The target is the plasmid stabilization protein ParE from Rhizobiaceae. Its site spans several strands and the neighbouring helices and loops, and the binder is a nanobody.

Target sequence: MKVFLSEEAIRYVERERAYLAQFSRRASVAFSEQVRRAIQLIGDHPRVGTAVAPAEGIRRFVSAPYHLDYILQADRILIVSIMHARQGPADLEKDEDDVFE

Starting nanobody: QLQLVESGGGLVQPGGSLRLSCEASGFTYSSYMTYWYRQAPGKQRELVAFIQRKGEPDYADSVKGRFTISRDNAKNTVYLQMNSLRPEDTAIYYCAKLYKPGRIPRLYWGKGTPVTVSS

A model of the two together, with the target as the first chain:
């Protein structure tokens, strides 16, 4: 099944890669591979995640320490959020930078 | 206070066109991600199209080449231009935006605008 990433999810991956690269290039590469494998698994097994918002059709796949939240549709999957399990909700406030322009 | 207001629905003959609008207000942290969904009688709500700030918009296979999603940032409005309409396009059309009131994402839905395609 085709998998699409939201701008928020892409932005998180880019930030986390850059953050990890400050300490270890290997950690940054490992994170990228971890996300790639998680996305592939979700695409191969669309119901692998737990239903966390059933009315919206939103499921959560856990690839510790990360959560990948996705919307399961008939013909596609939309990754709407990728976040560290211990990060607060302030990550959605980063989209305010897009509103100021 | 969050609002999504759809307009532009109506009755149209097969082969006709309609342009739907979704005007957003009150979203202080909203993503540029805006979705169009539709729900036909007796069916589940399905994704029709979505648009992001950057990158290409995307469409359900059933509407690709007939529908075009676009954005007017000055008006905080997203449009769905629907051409070559078919009876199977008959549905209530909803716009939706992603928001995250806690650690779990949610979709905020408009009230919907009905579209009927029939002779």
């Amino acid at each position: 099944m085709k998998v699409f990433l939201s701008e928020e999810a892409i932005r998180y991956v880019e930030r986390e890669r850059a953050y990890l690269a400050q300490f270890s290039r290997r950690a940054s590469v490992a994170f990228s591979e971890q996300v790639r494998r998680a996305i592939q698994l979700i695409g191969d097994h669309p119901r692998v995640g737990t239903a966390v918002a059933p009315a919206e059709g939103i499921r959560r796949f856990v690839s510790a320490p990360y959560h990948l939240d996705y919307i399961l549709q008939a013909d596609r999957i939309l990754i709407v959020s990728i976040m560290h399990a211990r990060q607060g909700p302030a990550d959605l406030e980063k989209d305010e930078d897009d509103v100021f322009e | 206070q969050l609002q999504l207001v759809e307009s532009g629905g109506g009755l149209v003959q097969p082969g006709g066109s309609l342009r739907l609008s979704c005007e957003a207000s009150g979203f202080t942290y909203s993503s540029y991600m805006t979705y169009w969904y539709r729900q036909a009688p007796g069916k589940q709500r399905e994704l029709v199209a979505f648009i992001q700030r950057k990158g290409e918009p995307d469409y359900a296979d059933s509407v690709k080449g007939r529908f075009t999603i676009s954005r007017d940032n000055a008006k905080n409005t997203v449009y769905l231009q629907m051409n070559s309409l078919r009876p199977e396009d008959t549905a209530i059309y909803y716009c939706a935006k992603l928001y995250k009131p806690g650690r779990i994402p949610r979709l905020y839905w408009g009230k919907g605008t009905p579209v009927t395609v029939s002779s």

Numbering is sequential along each chain and follows no antibody scheme. At the start, CDR3 lies across target Val52, Ile58 and Val80, while CDR2 meets target Glu7 and Arg76. All structures and binding effects here come from computation, not measurement. Each round mutates the working design, the best so far, and a mutation carries forward only where stated.

## Round 1: Ile104 to Thr

Here Ile104 to Thr is examined, at a CDR3 position resting against target Val52. Predicted binding is essentially unaffected. Thr keeps that contact, so a smaller branched side chain seems sufficient.

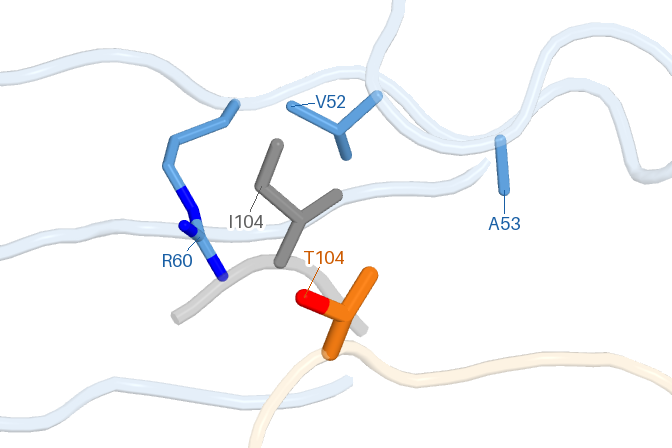
Ile104 to Thr near target Val52, Ala53 and Arg60, with the old side chain gray, the new one orange and target residues blue. These views use one predicted model apiece and draw its polar contacts as dashes; the text follows the consensus of the predictions, so the two can differ.

## Round 2: Tyr59 to Arg

Tyr59 in CDR2 hydrogen-bonds through its backbone to target Arg76. The Arg variant's computed affinity probably stays level with the working design. The pose shifts but the bond survives, presumably because it needs no particular side chain.

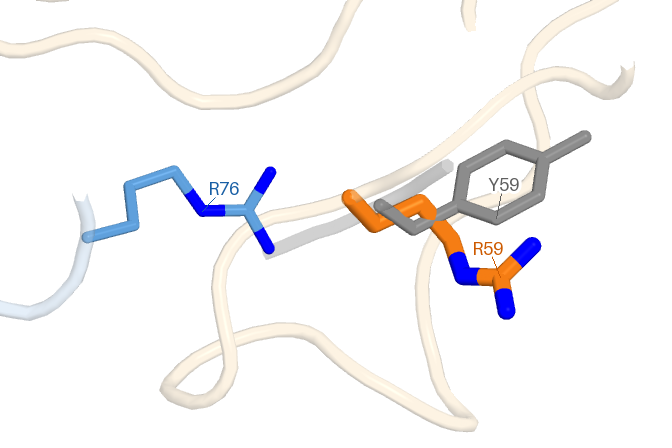
Tyr59 to Arg beside target Arg76.

## Round 3: Leu107 to Trp

Leu107 in CDR3 sits against target Glu56 and Ile71. Mutation to Trp is predicted to leave the nanobody a much weaker binder. No reliable pose emerges; the double ring may be too large for this space.

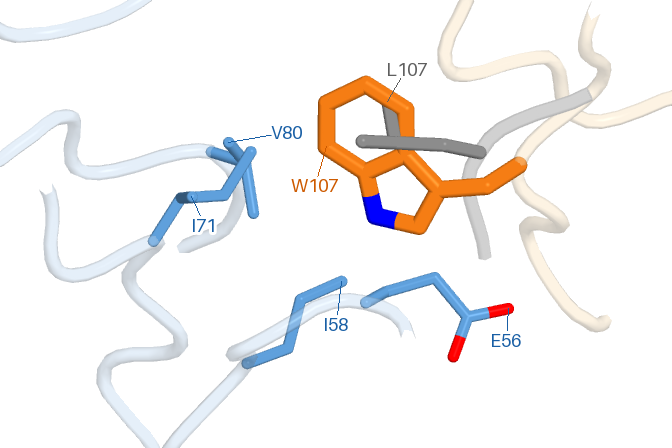
Leu107 to Trp, laid onto the earlier design's pose, near target Glu56, Ile58 and Ile71.

## Round 4: Lys100 to His

Lys100 in CDR3 hydrogen-bonds to target Ser81 and touches Met83. The binder bearing His is expected to stick about as well as the working design. In a shifted pose, His keeps both contacts and reaches target Glu93, while binder Ile104 leaves target Val52. Gains and losses may cancel.

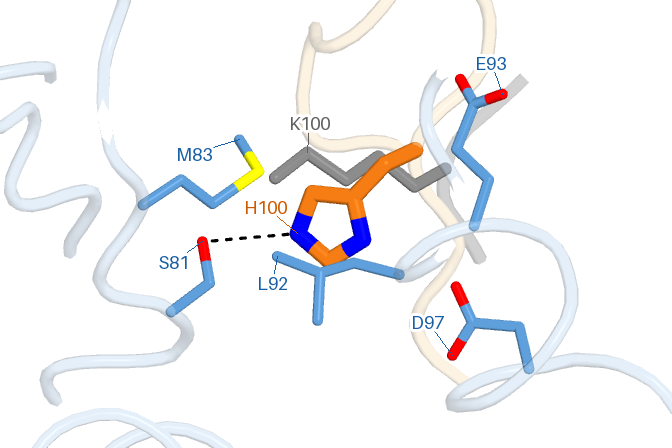
Lys100 to His near target Ser81, Met83 and Glu93.

## Round 5: Arg106 to Phe

Arg106 in CDR3 only grazes target Ala53, Glu56 and Ile58. Following mutation to Phe, the nanobody is predicted to bind more weakly. Its placement is uncertain, but losing a positive charge near target Glu56 could matter.

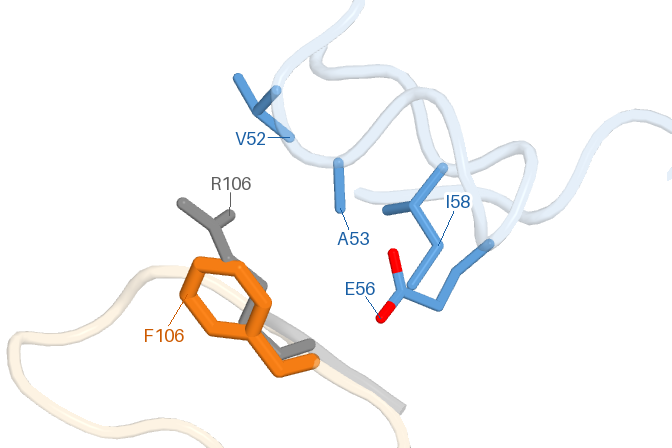
Arg106 to Phe near target Ala53, Glu56 and Ile58.

## Round 6: Arg106 to Asn

The same lightly touching Arg106 becomes Asn. The prediction flags a possible large affinity loss. With no dependable pose, the tentative reading is that polarity alone cannot replace arginine's reach and charge.

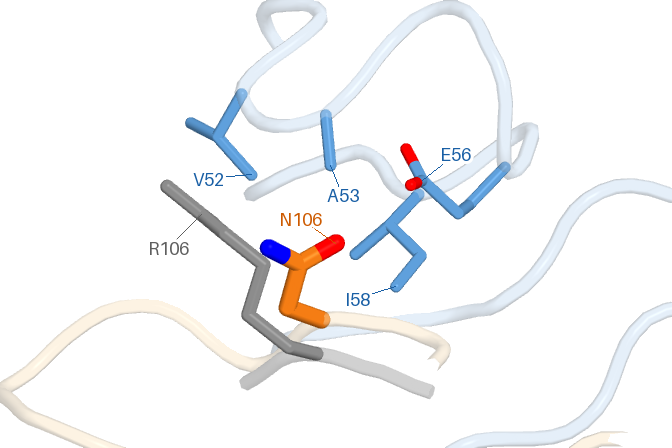
Arg106 to Asn near target Ala53, Glu56 and Ile58.

## Round 7: Met33 to Ala

Here Met33 to Ala is examined, trimming a CDR1 side chain that touches target Ser6. Modelled binding is about unchanged. Ala makes no lasting contact, but the pose shifts, and a new salt bridge from binder Lys100 to target Glu8 may help compensate.

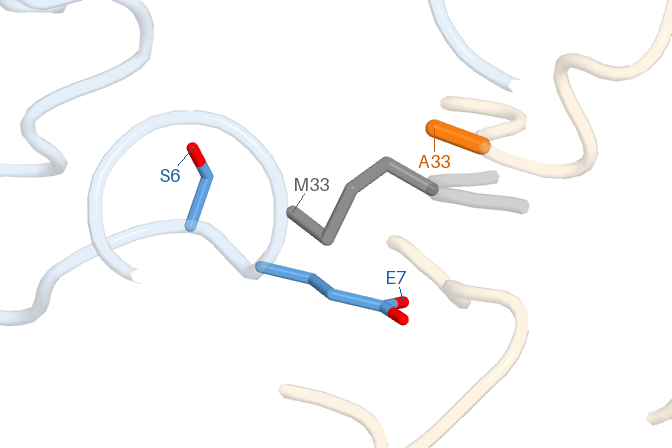
Met33 to Ala beside target Ser6 and Glu7.

## Round 8: Phe50 to Tyr

Phe50 in CDR2 lies against target Phe4 and Leu78. The Tyr variant's predicted affinity probably matches the working design's. Of those two contacts it keeps only Leu78, suggesting that the one with Phe4 is dispensable.

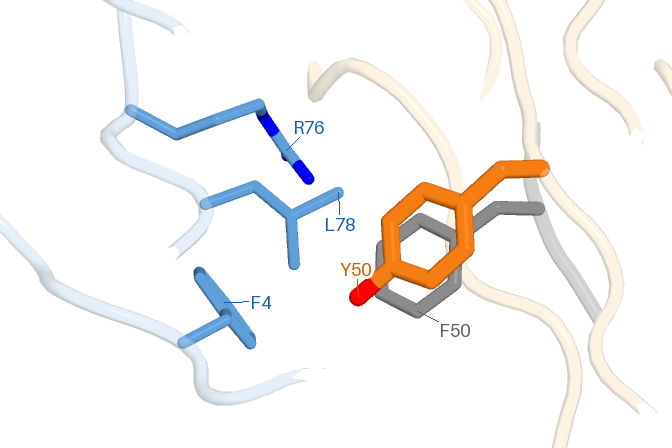
Phe50 to Tyr near target Phe4, Arg76 and Leu78.

## Round 9: Leu98 to Trp

Leu98 in CDR3 rests on target Val80. Mutation to Trp leaves a far weaker binder in the prediction. The complex has no trustworthy pose, and crowding against the target's strands is a plausible cause.

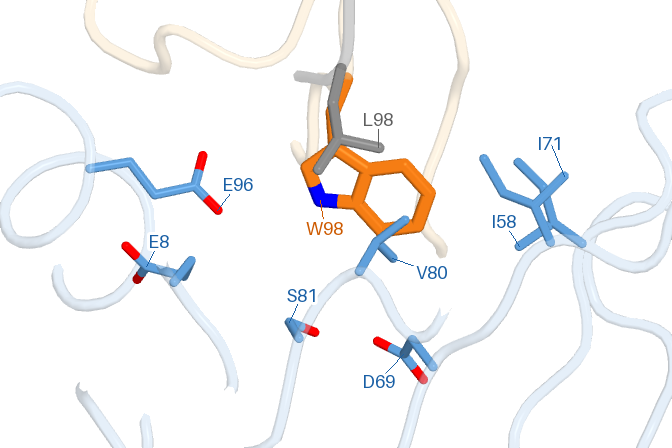
Leu98 to Trp near target Asp69, Ile71 and Val80.

## Round 10: Lys54 to Arg

Lys54 in CDR2 makes a backbone hydrogen bond to target Glu7. The binder bearing Arg is modelled to stick about as well as the working design. Arg keeps the bond and also leans on Glu7, an addition that apparently counts for little.

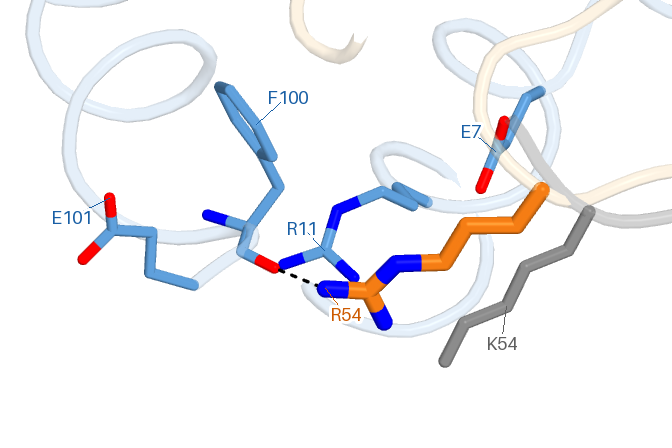
Lys54 to Arg near target Glu7 and Arg11.

## Round 11: Lys100 to Tyr

Binder Lys100, which contacts target Ser81 and Met83, becomes Tyr. Following this mutation, the nanobody is predicted to bind more strongly, and Tyr100 enters the working design.

The pose shifts. Tyr keeps both contacts, adds a hydrogen bond to target Asp69 and packs against target Pro89 and Leu92. A ring tipped with a hydroxyl probably serves this partly polar, partly hydrophobic patch better than flexible Lys or shorter His.

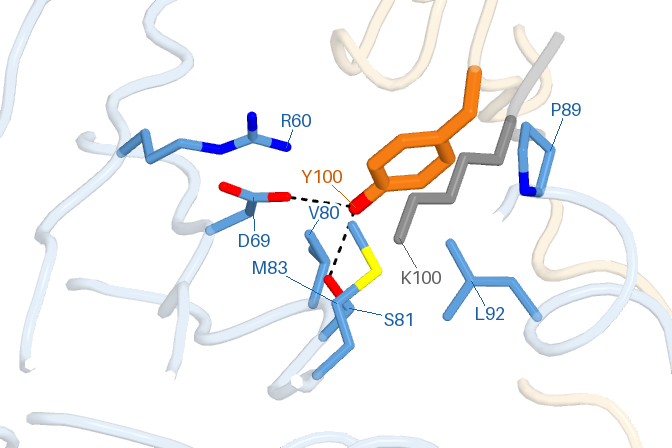
Lys100 to Tyr among target Asp69, Ser81, Met83, Pro89 and Leu92.

## Round 12: Pro105 to Val

Pro105 in CDR3, nestled against target Val52, Ile58 and Asp69, becomes Val. The computed flag is a possible steep affinity loss. No pose is convincing. Proline's ring may hold the loop in a shape that Val cannot maintain.

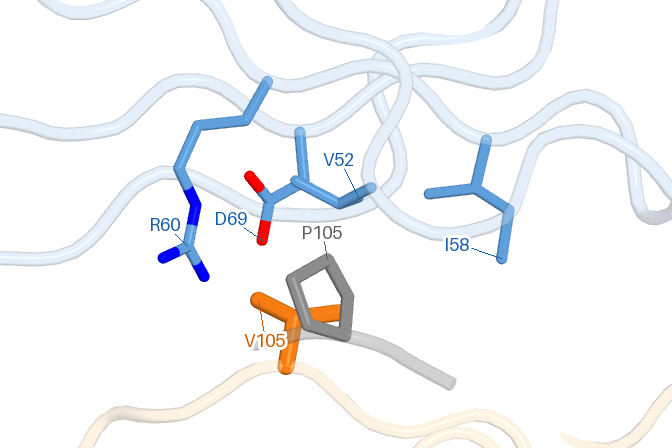
Pro105 to Val near target Val52, Ile58 and Asp69.

## Round 13: Arg106 to Trp

Here Arg106 to Trp is examined; the binder's Arg now hydrogen-bonds to the backbone of target Val52. Predicted binding is greatly diminished. The pose is unresolved, but Trp removes the charge and probably that bond, and its bulk may add to the cost.

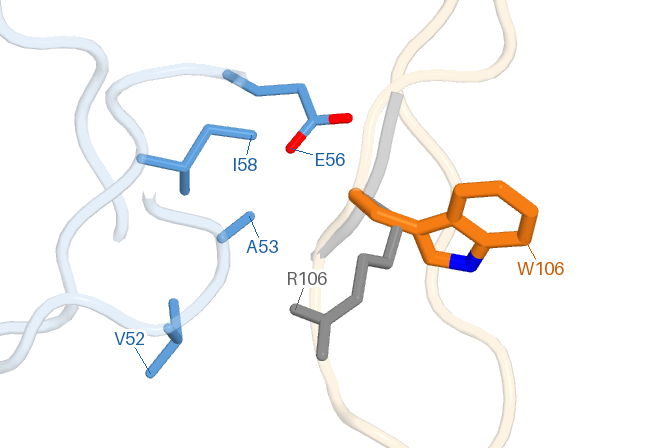
Arg106 to Trp near target Val52, Ala53 and Glu56.

## Round 14: Arg106 to Tyr

Binder Arg106, still bonded to the backbone of target Val52, becomes Tyr. The variant's modelled affinity probably sinks below the working design's. Tyr touches target Ala53 without making that bond, and binder Leu47 loses its backbone bond to target Gln73. All four replacements so far point to a need for a long, positive side chain.

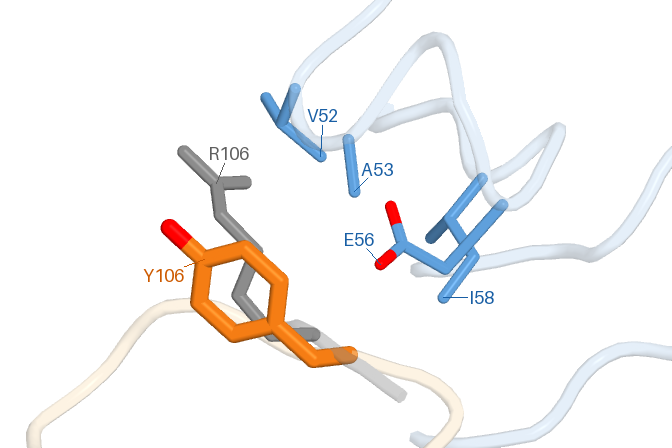
Arg106 to Tyr near target Val52, Ala53 and Glu56.

## Round 15: Asp58 to Asn

Asp58 in CDR2 forms a salt bridge with target Arg76. Mutation to Asn is expected to leave a roughly equally good binder. Asn hydrogen-bonds to the same arginine, so a neutral polar partner seems enough.

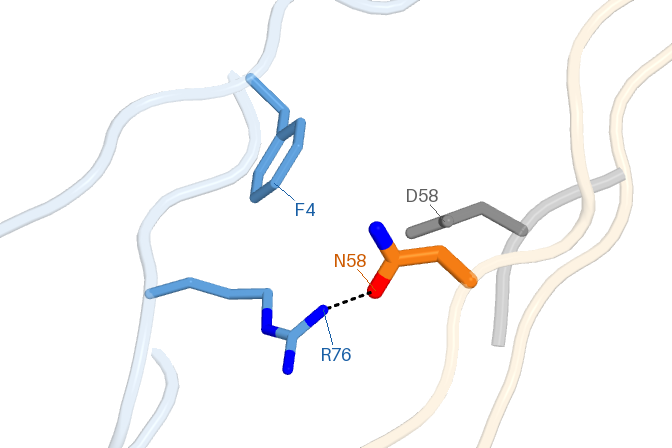
Asp58 to Asn beside target Phe4 and Arg76.

## Round 16: Arg103 to Pro

Arg103 in CDR3 bonds through its backbone to target Arg60. The binder bearing Pro is predicted to stick worse than the working design. The bond persists, but nearby packing rearranges: among other changes, binder Tyr100 loses target Met83, and binder Ile104 replaces Pro105 against target Val52. Proline may bend the loop unfavorably here.

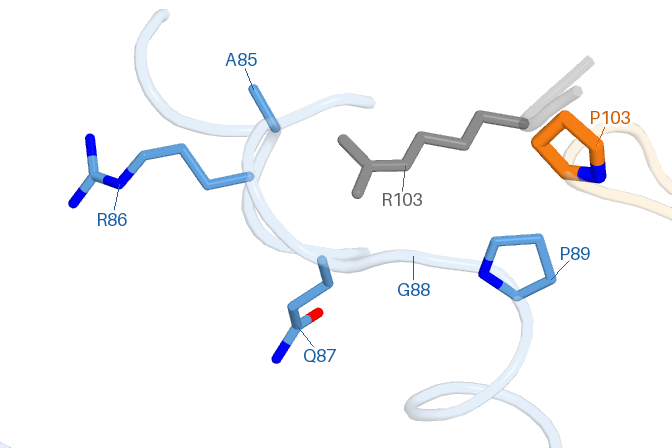
Arg103 to Pro near target Ala85, Arg86 and Gln87.

## Round 17: Tyr35 to Trp

Tyr35 in CDR1 touches target Ile71 in the working design. Following mutation to Trp, computed binding is stronger, and Trp35 is kept.

Trp only brushes target Gln73 and Leu78, so its own contacts do not explain the gain. The pose shifts: binder Ser31 hydrogen-bonds to target Glu8, binder Met33 meets target Val80, and binder Arg53 escapes the like charge of target Arg11. This reseating may outweigh the loss of backbone bonds from binder Leu47 and Tyr59.

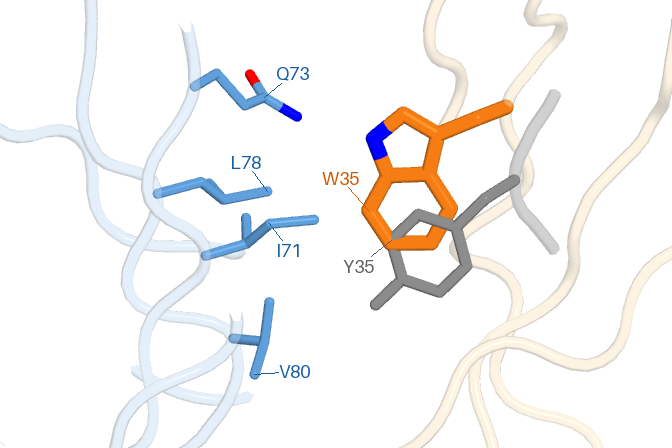
Tyr35 to Trp near target Ile71, Gln73, Leu78 and Val80.

## Round 18: Gly55 to Leu

Gly55 in CDR2, whose backbone hydrogen-bonds to target Glu7, becomes Leu. The prediction flags a possible affinity gain, and Leu55 is kept.

Leu retains the bond and packs against Glu7. Elsewhere, binder Arg53 gains a salt bridge to target Asp97, and binder Leu107 and Trp109 meet target Ile58 and Glu56, respectively. The added packing and a less flexible backbone may both help.

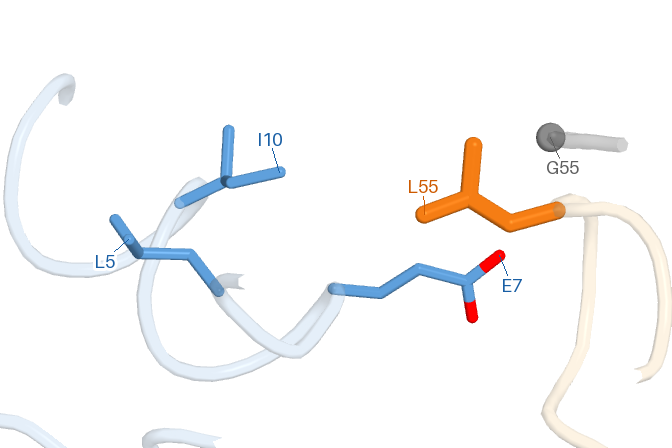
Gly55 to Leu near target Leu5, Glu7 and Ile10.

## The resulting design

The best design carries Tyr35 to Trp, Gly55 to Leu and Lys100 to Tyr. It is predicted to bind far better than the start, with a confidently modelled interface.

Final sequence: QLQLVESGGGLVQPGGSLRLSCEASGFTYSSYMTWWYRQAPGKQRELVAFIQRKLEPDYADSVKGRFTISRDNAKNTVYLQMNSLRPEDTAIYYCAKLYYPGRIPRLYWGKGTPVTVSS

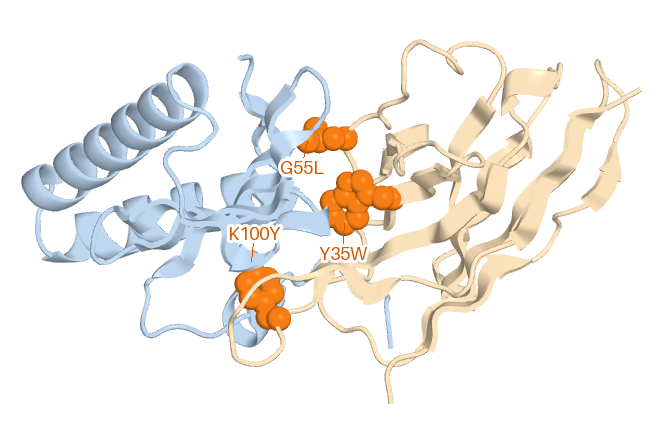
The final complex, with the target pale blue, the binder pale orange and the mutated side chains as orange spheres.

## What ParE wants from a binder

The predictions favor a CDR3 with a hydrogen-bonding aromatic, Tyr100, that reaches target Asp69 and Ser81 while packing against Met83 and Pro89. They also favor modest hydrophobic side chains: binder Leu98 on target Val80, and binder Pro105 and Leu107 around target Ile58. Binder position 106 does best as Arg, which ends in a salt bridge with target Glu56.

Outside CDR3, the favored binder has a large aromatic, Trp35, which finally rests on target Val80. Binder residues 52 to 55 hold target Glu7 largely through backbone hydrogen bonds, with Leu55 adding packing. Binder positions 33, 50, 54, 58, 59 and 104 each tolerate the one substitution tried.

The predictions argue against Trp at binder positions 98 or 107, Val at 105, Pro at 103, and aromatics or Asn in place of Arg106, however light its contacts first appear.